# Side-chain swaps in a minibinder against LolA

A phenylalanine on a loop, with a methionine beside it, was the landmark of this site. It belonged to the target, the outer membrane lipoprotein carrier protein LolA from Nitrospirota, and the binder set against it was a three-helix design of 79 residues. Every structure and change in binding described here was computed, and none was checked by experiment.

Target sequence: MKRLRHIMILTAIFISICNTPLVHGAEKSVESYTELTASELDAFIERMTVNLQSVKNLKSEFIQERHLSMFLDVLSAKGSLYFETPDKLRWELKEPYSSILIFNGGYIAKFNLENGKYVRMNLGMEDMFRESLRQILSIMRWDFKKVREDYKITILKGGDYNLVMRPVSTGMARIIKSLVLSIDPKSNYITKIIINEPHGDYIEIRFSGQEENRSFNQHLFDINNPLTQHHSESTLNKSK

Starting binder: MDEDEEEYFIEIAEKMIPVTKLFLKKAAEKYGGSLKPIVEDEKKLQKFYRGLFELFANVENFKNPEEFDKEVDKHVKEI

The predicted pose of the binder on its target:
């Protein structure tokens, strides 16, 4: 099966809906970085591919920020993601507004919380949206063979690793200046994604509290029923 | 075929990016230049997210910047 490799930015734009007066500066995150060689990049990707073969599922908290030059304030939202290899994703926005995106085996559903109930949204363009999500899932699995066809990748090393990914296509470069993946060398988790637009606006997603290979509720990725999974997970996850 | 799919994605993104930014700008203008009054009111926030999603779901059909403005105004009015 041919995989489309093109678009994190459309998905990120549609998921990354928020405004807020919330100020979440990371601590000063400006660090000294050194560019590694192409062979060191190859070795890094191979090591990550091997290290992540045992990951069958992943849960993480996130904070999404939309940085727009036309606003002084940062637009922010937070929530949780759930991933199960190879093709299951649940992306929950919890604050400031509740919205749930579910992808399972090529099927997509999006739900907005309206008047105390989750309402299923009509996505439109579902085929293109589906293929974009498959590409995001490929990055989450470290399947970089396809990603490297579409992006020139350089690796920076400092306190963590940054993969700087620039579109090869001039058409895509009008949409995405670069993607930056920050990886914690100790845990091997992606801790931050930055999506840079050509004119200085950007989306930043920071991940925390990652848990892998946990027992997930079997209905967590049910495209027809988002609500019970929300309640069930809350009560079950207290059982540490 | 892959080139056709890439061109379609670029076409959609080149519409949706400015439409989204226009929606945010006009929503803020409605409330004195800040989105804070929307974020702090549950009903306004629900209408905001509904409007943003409806713009996304229909963006393929917008043909020019005048239509972007018109469609954005329809949804901002509901907030």
């Amino acid at each position: 099966m041919k995989r489309l490799r093109h678009i994190m930015i459309l998905t990120a734009i549609f998921i990354s809906i928020c405004n807020t007066p919330l100020v979440h500066g990371a601590e000063k995150s400006v660090e000294s970085y050194t560019e590694l060689t192409a062979s060191e990049l190859d070795a890094f990707i191979e090591r990550m591919t091997v290290n992540l073969q045992s990951v069958k599922n992943l849960k993480s908290e996130f904070i999404q920020e939309r940085h727009l030059s036309m606003f002084l304030d940062v637009l922010s939202a937070k929530g949780s993601l759930y991933f199960e290899t190879p093709d299951k994703l649940r992306w929950e926005l919890k604050e400031p507004y509740s919205s749930i995106l579910i992808f399972n085996g090529g099927y997509i559903a999006k739900f907005n919380l309206e008047n105390g109930k989750y309402v299923r949204m009509n996505l439109g363009m579902e085929d293109m949206f589906r293929e974009s999500l498959r590409q995001i899932l490929s990055i989450m699995r470290w399947d970089f063979k396809k990603v490297r066809e579409d992006y020139k990748i350089t690796i920076l090393k400092g306190g963590d690793y940054n993969l700087v990914m620039r579109p090869v296509s001039t058409g895509m470069a009008r949409i995405i200046k670069s993607l930056v993946l920050s990886i914690d060398p100790k845990s091997n988790y992606i801790t931050k994604i930055i999506i840079n637009e050509p004119h200085g606006d950007y989306i930043e997603i920071r991940f925390s509290g990652q848990e892998e290979n946990r027992s997930f509720n079997q209905h967590l990725f049910d495209i027809n029923n988002p609500l019970t999974q929300h309640h069930s997970e809350s009560t079950l996850n207290k059982s540490k | 075929m892959d080139e056709d799919e890439e061109e379609y994605f670029i076409e959609i993104a080149e519409k949706m990016i400015p439409v989204t930014k226009l929606f945010l700008k006009k929503a803020a203008e409605k409330y004195g230049g800040s989105l804070k009054p929307i974020v702090e009111d549950e009903k306004k926030l629900q209408k905001f997210y509904r409007g943003l999603f409806e713009l996304f779901a229909n963006v393929e059909n917008f043909k020019n910047p005048e239509e972007f403005d018109k469609e954005v105004d329809k949804h901002v009015k509901e907030i």

Each trial made one or two swaps in the parent sequence, meaning the best design up to that point. Residues belong to the binder unless identified as the target's.

## Trial 1: Arg50 to Tyr

The predicted effect of Arg50 to Tyr was strongly unfavorable for binding. From helix 3, the arginine had formed a salt bridge with target Glu114 and rested against target Met121. The uncharged tyrosine found no lasting partner, the binder shifted, and Met16, Leu24 and Lys36 each lost a contact. The charge pair may have helped fix the binder's position.

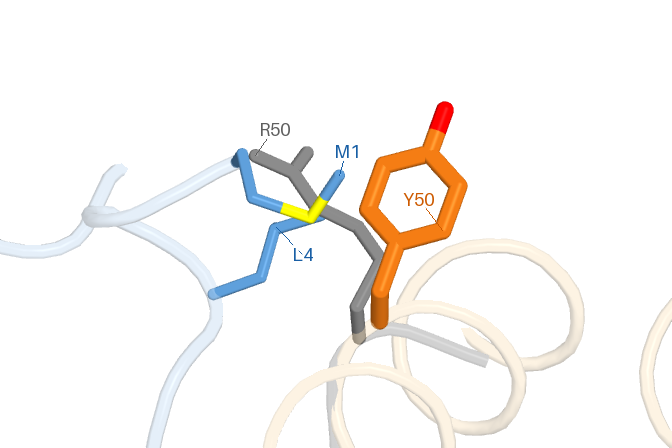
Arg50 to Tyr, with the old binder laid onto the new pose, the old side chain gray, the new one orange, and target Met1 and Leu4 blue. The close-ups each come from a single predicted structure, whose polar contacts are dashed; the text follows the consensus of the predictions, so the two can differ.

## Trial 2: Phe9 to Ile and Leu35 to Ser

The variant with Phe9 to Ile and Leu35 to Ser was expected to bind far less tightly than the parent sequence. In helix 1, Phe9 had lain against target Ile7, Leu10 and Met128, while isoleucine met only target His6. In helix 2, Leu35 had covered target Asn19, Phe71 and Leu75, while serine merely grazed target Asp73 and Leu75. The binder also moved. Two hydrophobic patches thinned together, so either could have been responsible.

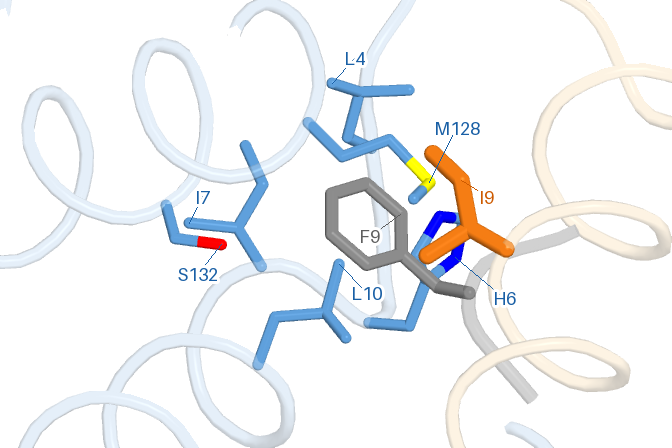
Phe9 to Ile, with target His6, Ile7, Leu10 and Met128.

## Trial 3: Glu14 to Ile

Carrying Glu14 to Ile, the binder was predicted to bind much worse than the parent sequence. This helix 1 glutamate had paired with target Arg174. Isoleucine touched both that arginine and target Ile175, but nonpolar contact apparently could not replace the salt bridge. Helix 2 also lost contacts with target Asn19 and Pro21.

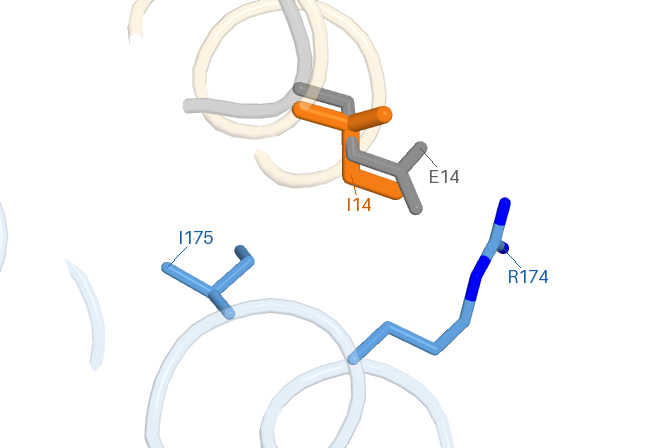
Glu14 to Ile, beside target Arg174 and Ile175.

## Trial 4: Lys36 to Tyr

Lys36 to Tyr came out of the modelling as probably looser than the parent sequence. The helix 2 lysine had leaned on target Pro21, whereas the ring lay on target Leu22. Target Asn19 lost Leu35 and Val39 and picked up Tyr49. The bulkier residue may have unsettled the fit along this target loop.

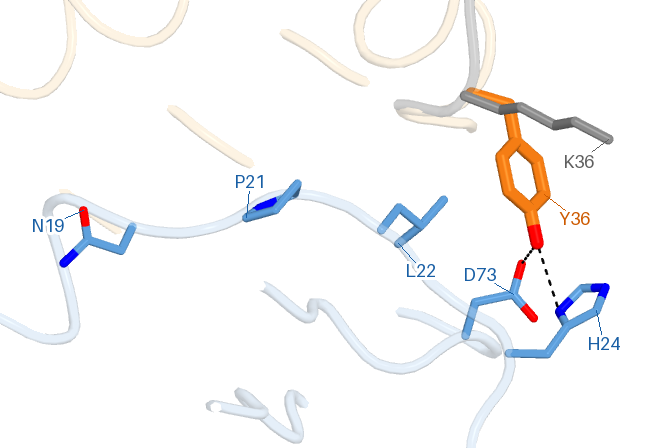
Lys36 to Tyr, with target Asn19, Pro21 and Leu22.

## Trial 5: Gln46 to Met and Val59 to Leu

Judged against the parent sequence, Gln46 to Met with Val59 to Leu greatly diminished predicted binding. Both sat in helix 3. Gln46 had touched target Tyr97 and Glu114 and hydrogen-bonded to the backbone of target Asn115; methionine, lacking the amide, kept only the glutamate contact. Val59 had just brushed target Met125, and leucine held nothing consistently. The lost hydrogen bond seemed the likelier cause, though the swaps were not separated.

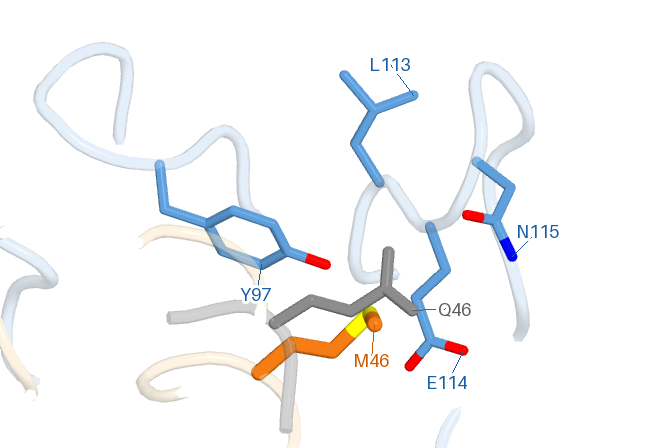
Gln46 to Met, with target Tyr97, Glu114 and Asn115.

## Trial 6: Ile12 to Val and Arg50 to Leu

For Ile12 to Val with Arg50 to Leu, the computed effect on binding was highly unfavorable. In helix 1, valine preserved the isoleucine's contact with target Met125. Leu50, however, gave up the salt bridge to target Glu114 and scarcely reached target Met121. Both variants lacking Arg50 had thus fared badly, which pointed to its charge, although the valine could have contributed here.

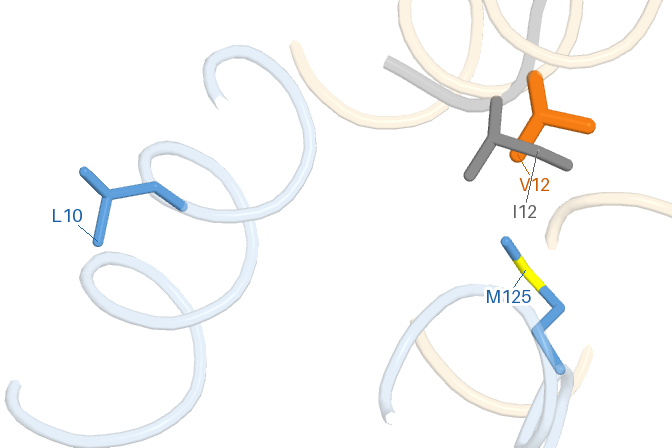
Ile12 to Val, with target Leu10 and Met125.

## Trial 7: Glu6 to Asp and Val39 to Ala

The variant with Glu6 to Asp and Val39 to Ala was expected to bind about as well as the parent sequence. In helix 1, Glu6 had hydrogen-bonded to target Ser169 and touched target Met172; aspartate instead bonded to target His6 and touched target Arg5. In helix 2, position 39 traded target Asn19 and Pro96 for target Pro21. The binder settled differently, and new contacts perhaps offset those lost. Neither swap was kept.

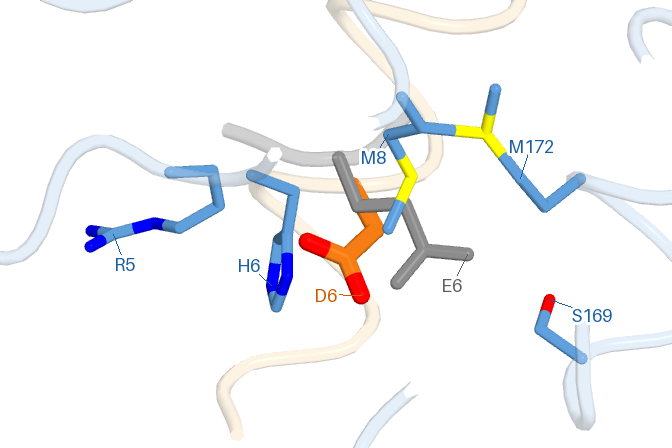
Glu6 to Asp, with target Arg5, His6, Ser169 and Met172.

## Trial 8: Glu6 to Ser and Tyr49 to Ile

With Glu6 to Ser and Tyr49 to Ile, the binder was predicted to bind far worse than the parent sequence. Tyr49, in helix 3, had hydrogen-bonded to the backbone of target Ile17 and lain against target Cys18 and Tyr97, while Glu6 had engaged target Ser169 and Met172. The variant could not be placed reliably, so its contacts were unknown. Losing the tyrosine's ring and hydroxyl was one plausible cause, and losing the acid was another.

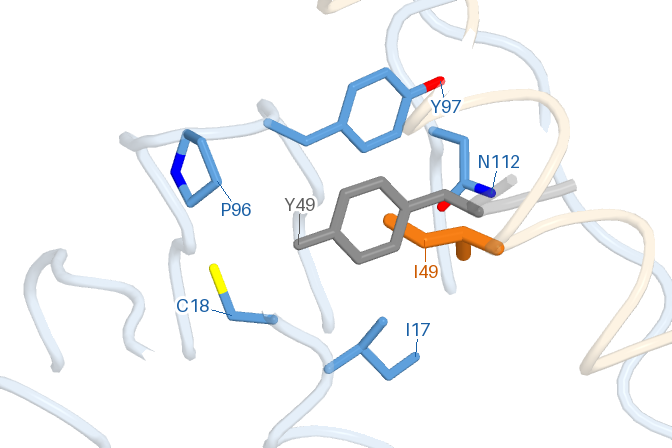
Tyr49 to Ile, with the variant laid onto the earlier design's pose beside target Ile17, Cys18 and Tyr97.

## Trial 9: Phe53 to Asp

Phe53 to Asp was modelled as probably tighter than the parent sequence. From helix 3, the ring had rested on target Lys110, Met121, Asn122 and Leu123. Aspartate kept the methionine contact and added a salt bridge to target Lys110 and a hydrogen bond to target Asn112. These polar strand residues apparently suited a carboxylate better than a ring that offered them no charged partner. This variant became the parent sequence.

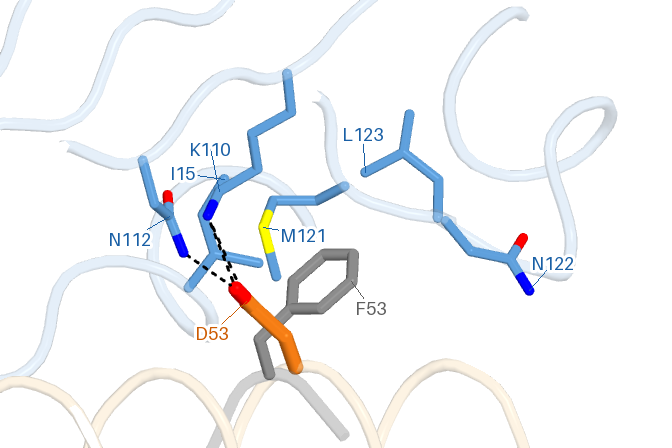
Phe53 to Asp, with target Lys110, Asn112 and Met121.

## Trial 10: Ala13 to Met and Phe56 to Ile

Set against the new parent sequence, Ala13 to Met with Phe56 to Ile improved predicted binding. In helix 1, Ala13 had touched target Ile7 and Ile175; the longer, flexible methionine spanned target Thr11, Ala12 and Ile175, and Met16 also gained target Ala12. In helix 3, position 56 exchanged target Thr11, Met125 and Phe129 for target Ser16. Fuller packing around helix 1 may have helped, but neither swap was tested alone. Both were carried forward.

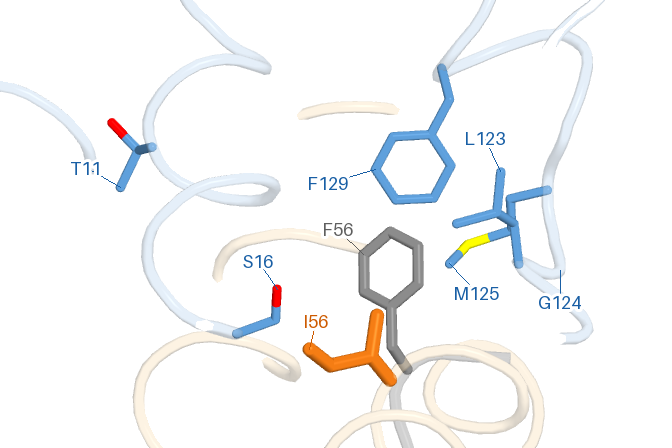
Phe56 to Ile, with target Thr11, Ser16, Met125 and Phe129.

## Trial 11: Phe9 to Tyr

The predicted effect of Phe9 to Tyr was roughly neutral for binding. In this parent sequence, Phe9 lay among target Met8, Ile9, Met128 and Met172. Tyrosine retained only target Met8 and Met128, while Glu7 gained a salt bridge to target Arg174, possibly compensating. The hydroxyl seemed tolerated, but the swap was not adopted.

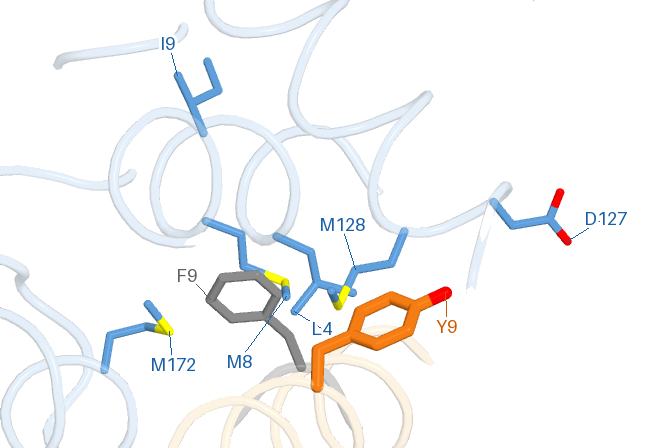
Phe9 to Tyr, with target Met8, Ile9, Met128 and Met172.

## Trial 12: Leu45 to Tyr and Gln46 to Asn

The variant with Leu45 to Tyr and Gln46 to Asn was expected to bind less tightly than the parent sequence. Early in helix 3, Leu45 had covered target Pro96 and Tyr97, and tyrosine kept only the latter. Asparagine, one carbon shorter than glutamine, still touched target Glu114 but missed the backbone hydrogen bond to target Asn115. The binder shifted too. That bond had also vanished in trial 5, a suggestive parallel, though each trial included a second swap.

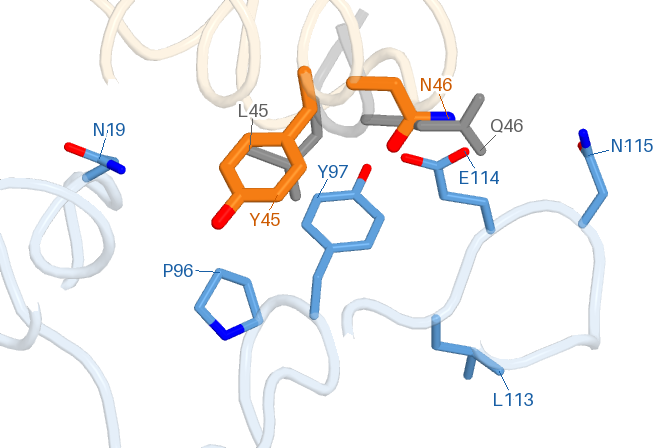
Leu45 to Tyr and Gln46 to Asn, with target Pro96, Tyr97, Glu114 and Asn115.

## Trial 13: Met1 to His and Met13 to Asn

Carrying Met1 to His and Met13 to Asn, the binder was predicted to bind worse than the parent sequence. The terminal Met1 had only skimmed target Arg3 and Arg5, and histidine made no persistent contact. Asn13 kept target Ile175 but lost target Thr11 and Ala12. A short polar residue in that largely nonpolar spot was the more plausible culprit.

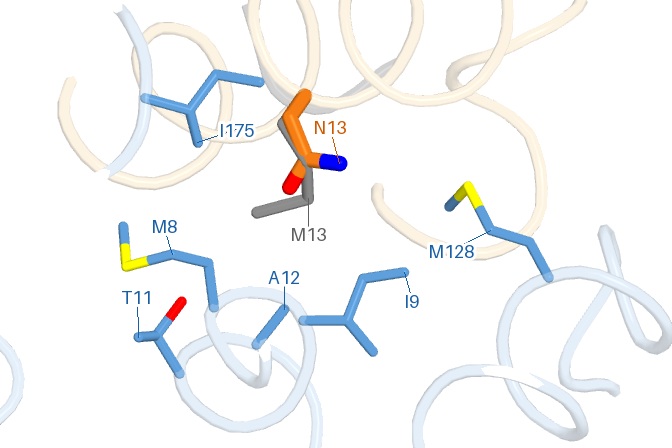
Met13 to Asn, with target Thr11, Ala12 and Ile175.

## Trial 14: Asp41 to Tyr

Asp41 to Tyr was probably indistinguishable from the parent sequence in modelled binding. The position lay in the loop between helices 2 and 3, and neither side chain engaged the target consistently, which likely explained why so large a chemical change mattered so little. The aspartate stayed.

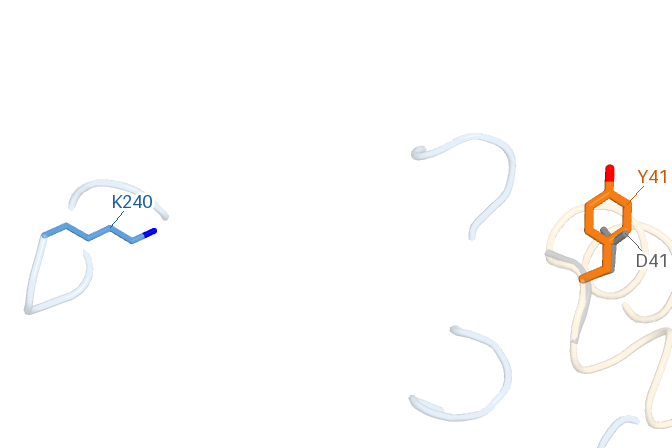
Asp41 to Tyr, with target Lys240.

## Trial 15: Leu35 to Phe and Glu42 to Ala

Compared with the parent sequence, Leu35 to Phe with Glu42 to Ala left predicted binding about the same. The ring covered target Phe71 and Leu75, as leucine had, so this patch seemed to accept either hydrophobic residue. Position 42, at the start of helix 3, had no stable target partner before or after. Neither swap was retained.

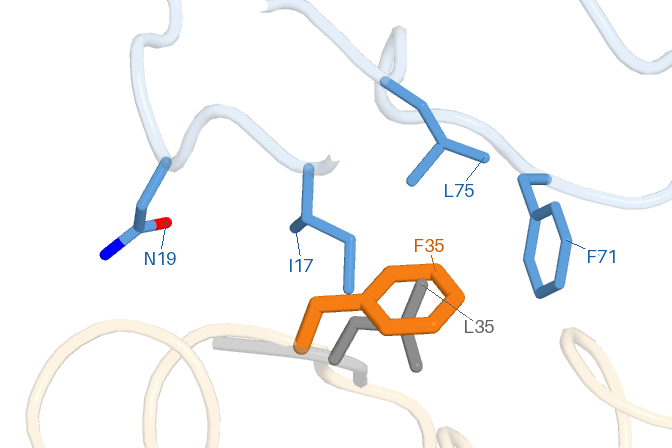
Leu35 to Phe, with target Ile17, Asn19, Phe71 and Leu75.

## Trial 16: Val59 to Ile

For Val59 to Ile, the computed effect on binding was essentially neutral. Both branched side chains rested on target Met125 from late in helix 3, and the extra carbon found no new partner. Elsewhere, Tyr8 gained target Met128 while Glu14 lost target Ile175. The valine remained.

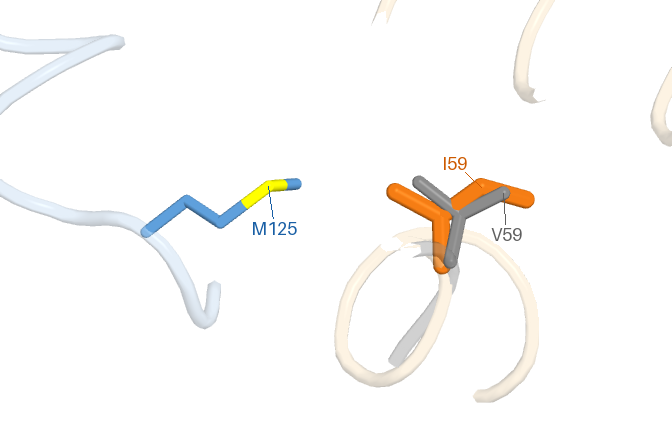
Val59 to Ile, beside target Met125.

## Trial 17: Leu35 to Phe

The variant with Leu35 to Phe alone was expected to bind about as well as the parent sequence. Phenylalanine kept target Phe71 and Leu75 and added target Asn19, while Met13 lost target Thr11. The result suggested that trial 15 had combined two neutral swaps rather than two that cancelled. The leucine was kept.

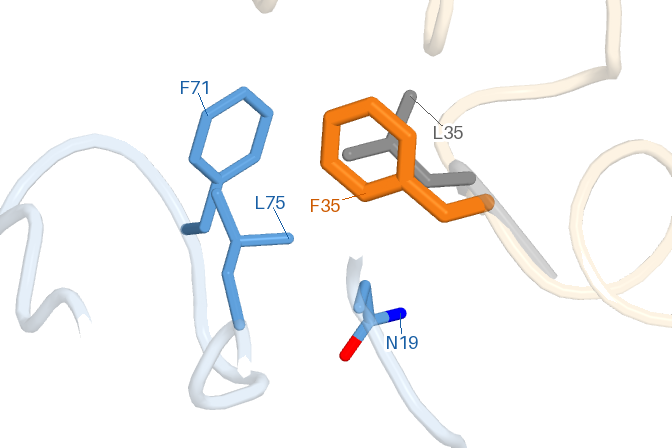
Leu35 to Phe, with target Asn19, Phe71 and Leu75.

## The resulting design and what the target wanted

The best design overall came from trial 10. It carried Ala13 to Met, Phe53 to Asp and Phe56 to Ile, and was predicted to bind better than the starting binder, with a confidently modelled interface.

Final binder: MDEDEEEYFIEIMEKMIPVTKLFLKKAAEKYGGSLKPIVEDEKKLQKFYRGLDELIANVENFKNPEEFDKEVDKHVKEI

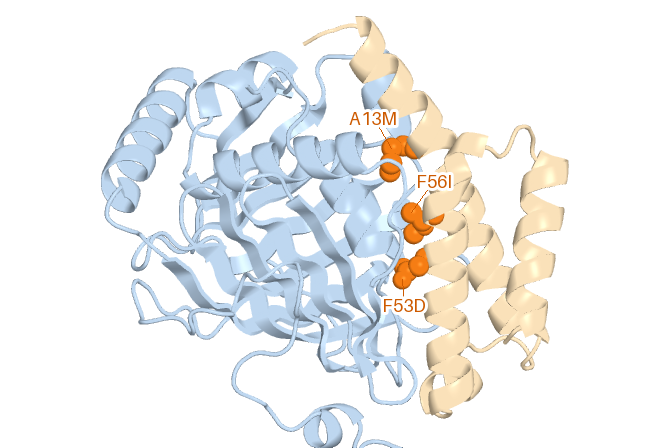
The whole final complex, with the target pale blue, the binder pale orange, and the changed side chains Met13, Asp53 and Ile56 as orange spheres.

The predictions favored matched polar partners along helix 3: an aspartate at 53 for target Lys110 and Asn112, and an arginine at 50 for target Glu114. On helix 1 they favored a glutamate at 14 for target Arg174. Single swaps supported all three. Gln46 and Tyr49, both hydrogen-bonded to the target backbone, also looked worth preserving, though that evidence came from paired swaps. Lys21 bridged to target Glu197 and Asp201 but was never varied.

For packing, the models favored an aromatic ring at 9 near target Met128, a long nonpolar side chain at 13 against target Ile175, and leucine or phenylalanine at 35 over target Phe71 and Leu75. These preferences rested partly on paired swaps, and Met13 shared its gain with Ile56. Contacts with the target's N-terminal segment changed between models and deserved less trust.

Positions 41 and 42 tolerated the swaps tried, and 59 accepted isoleucine. The predictions argued against tyrosine at 36, against small polar residues at 13 or 35, and above all against trading the salt bridges at 14 and 50 for uncharged bulk.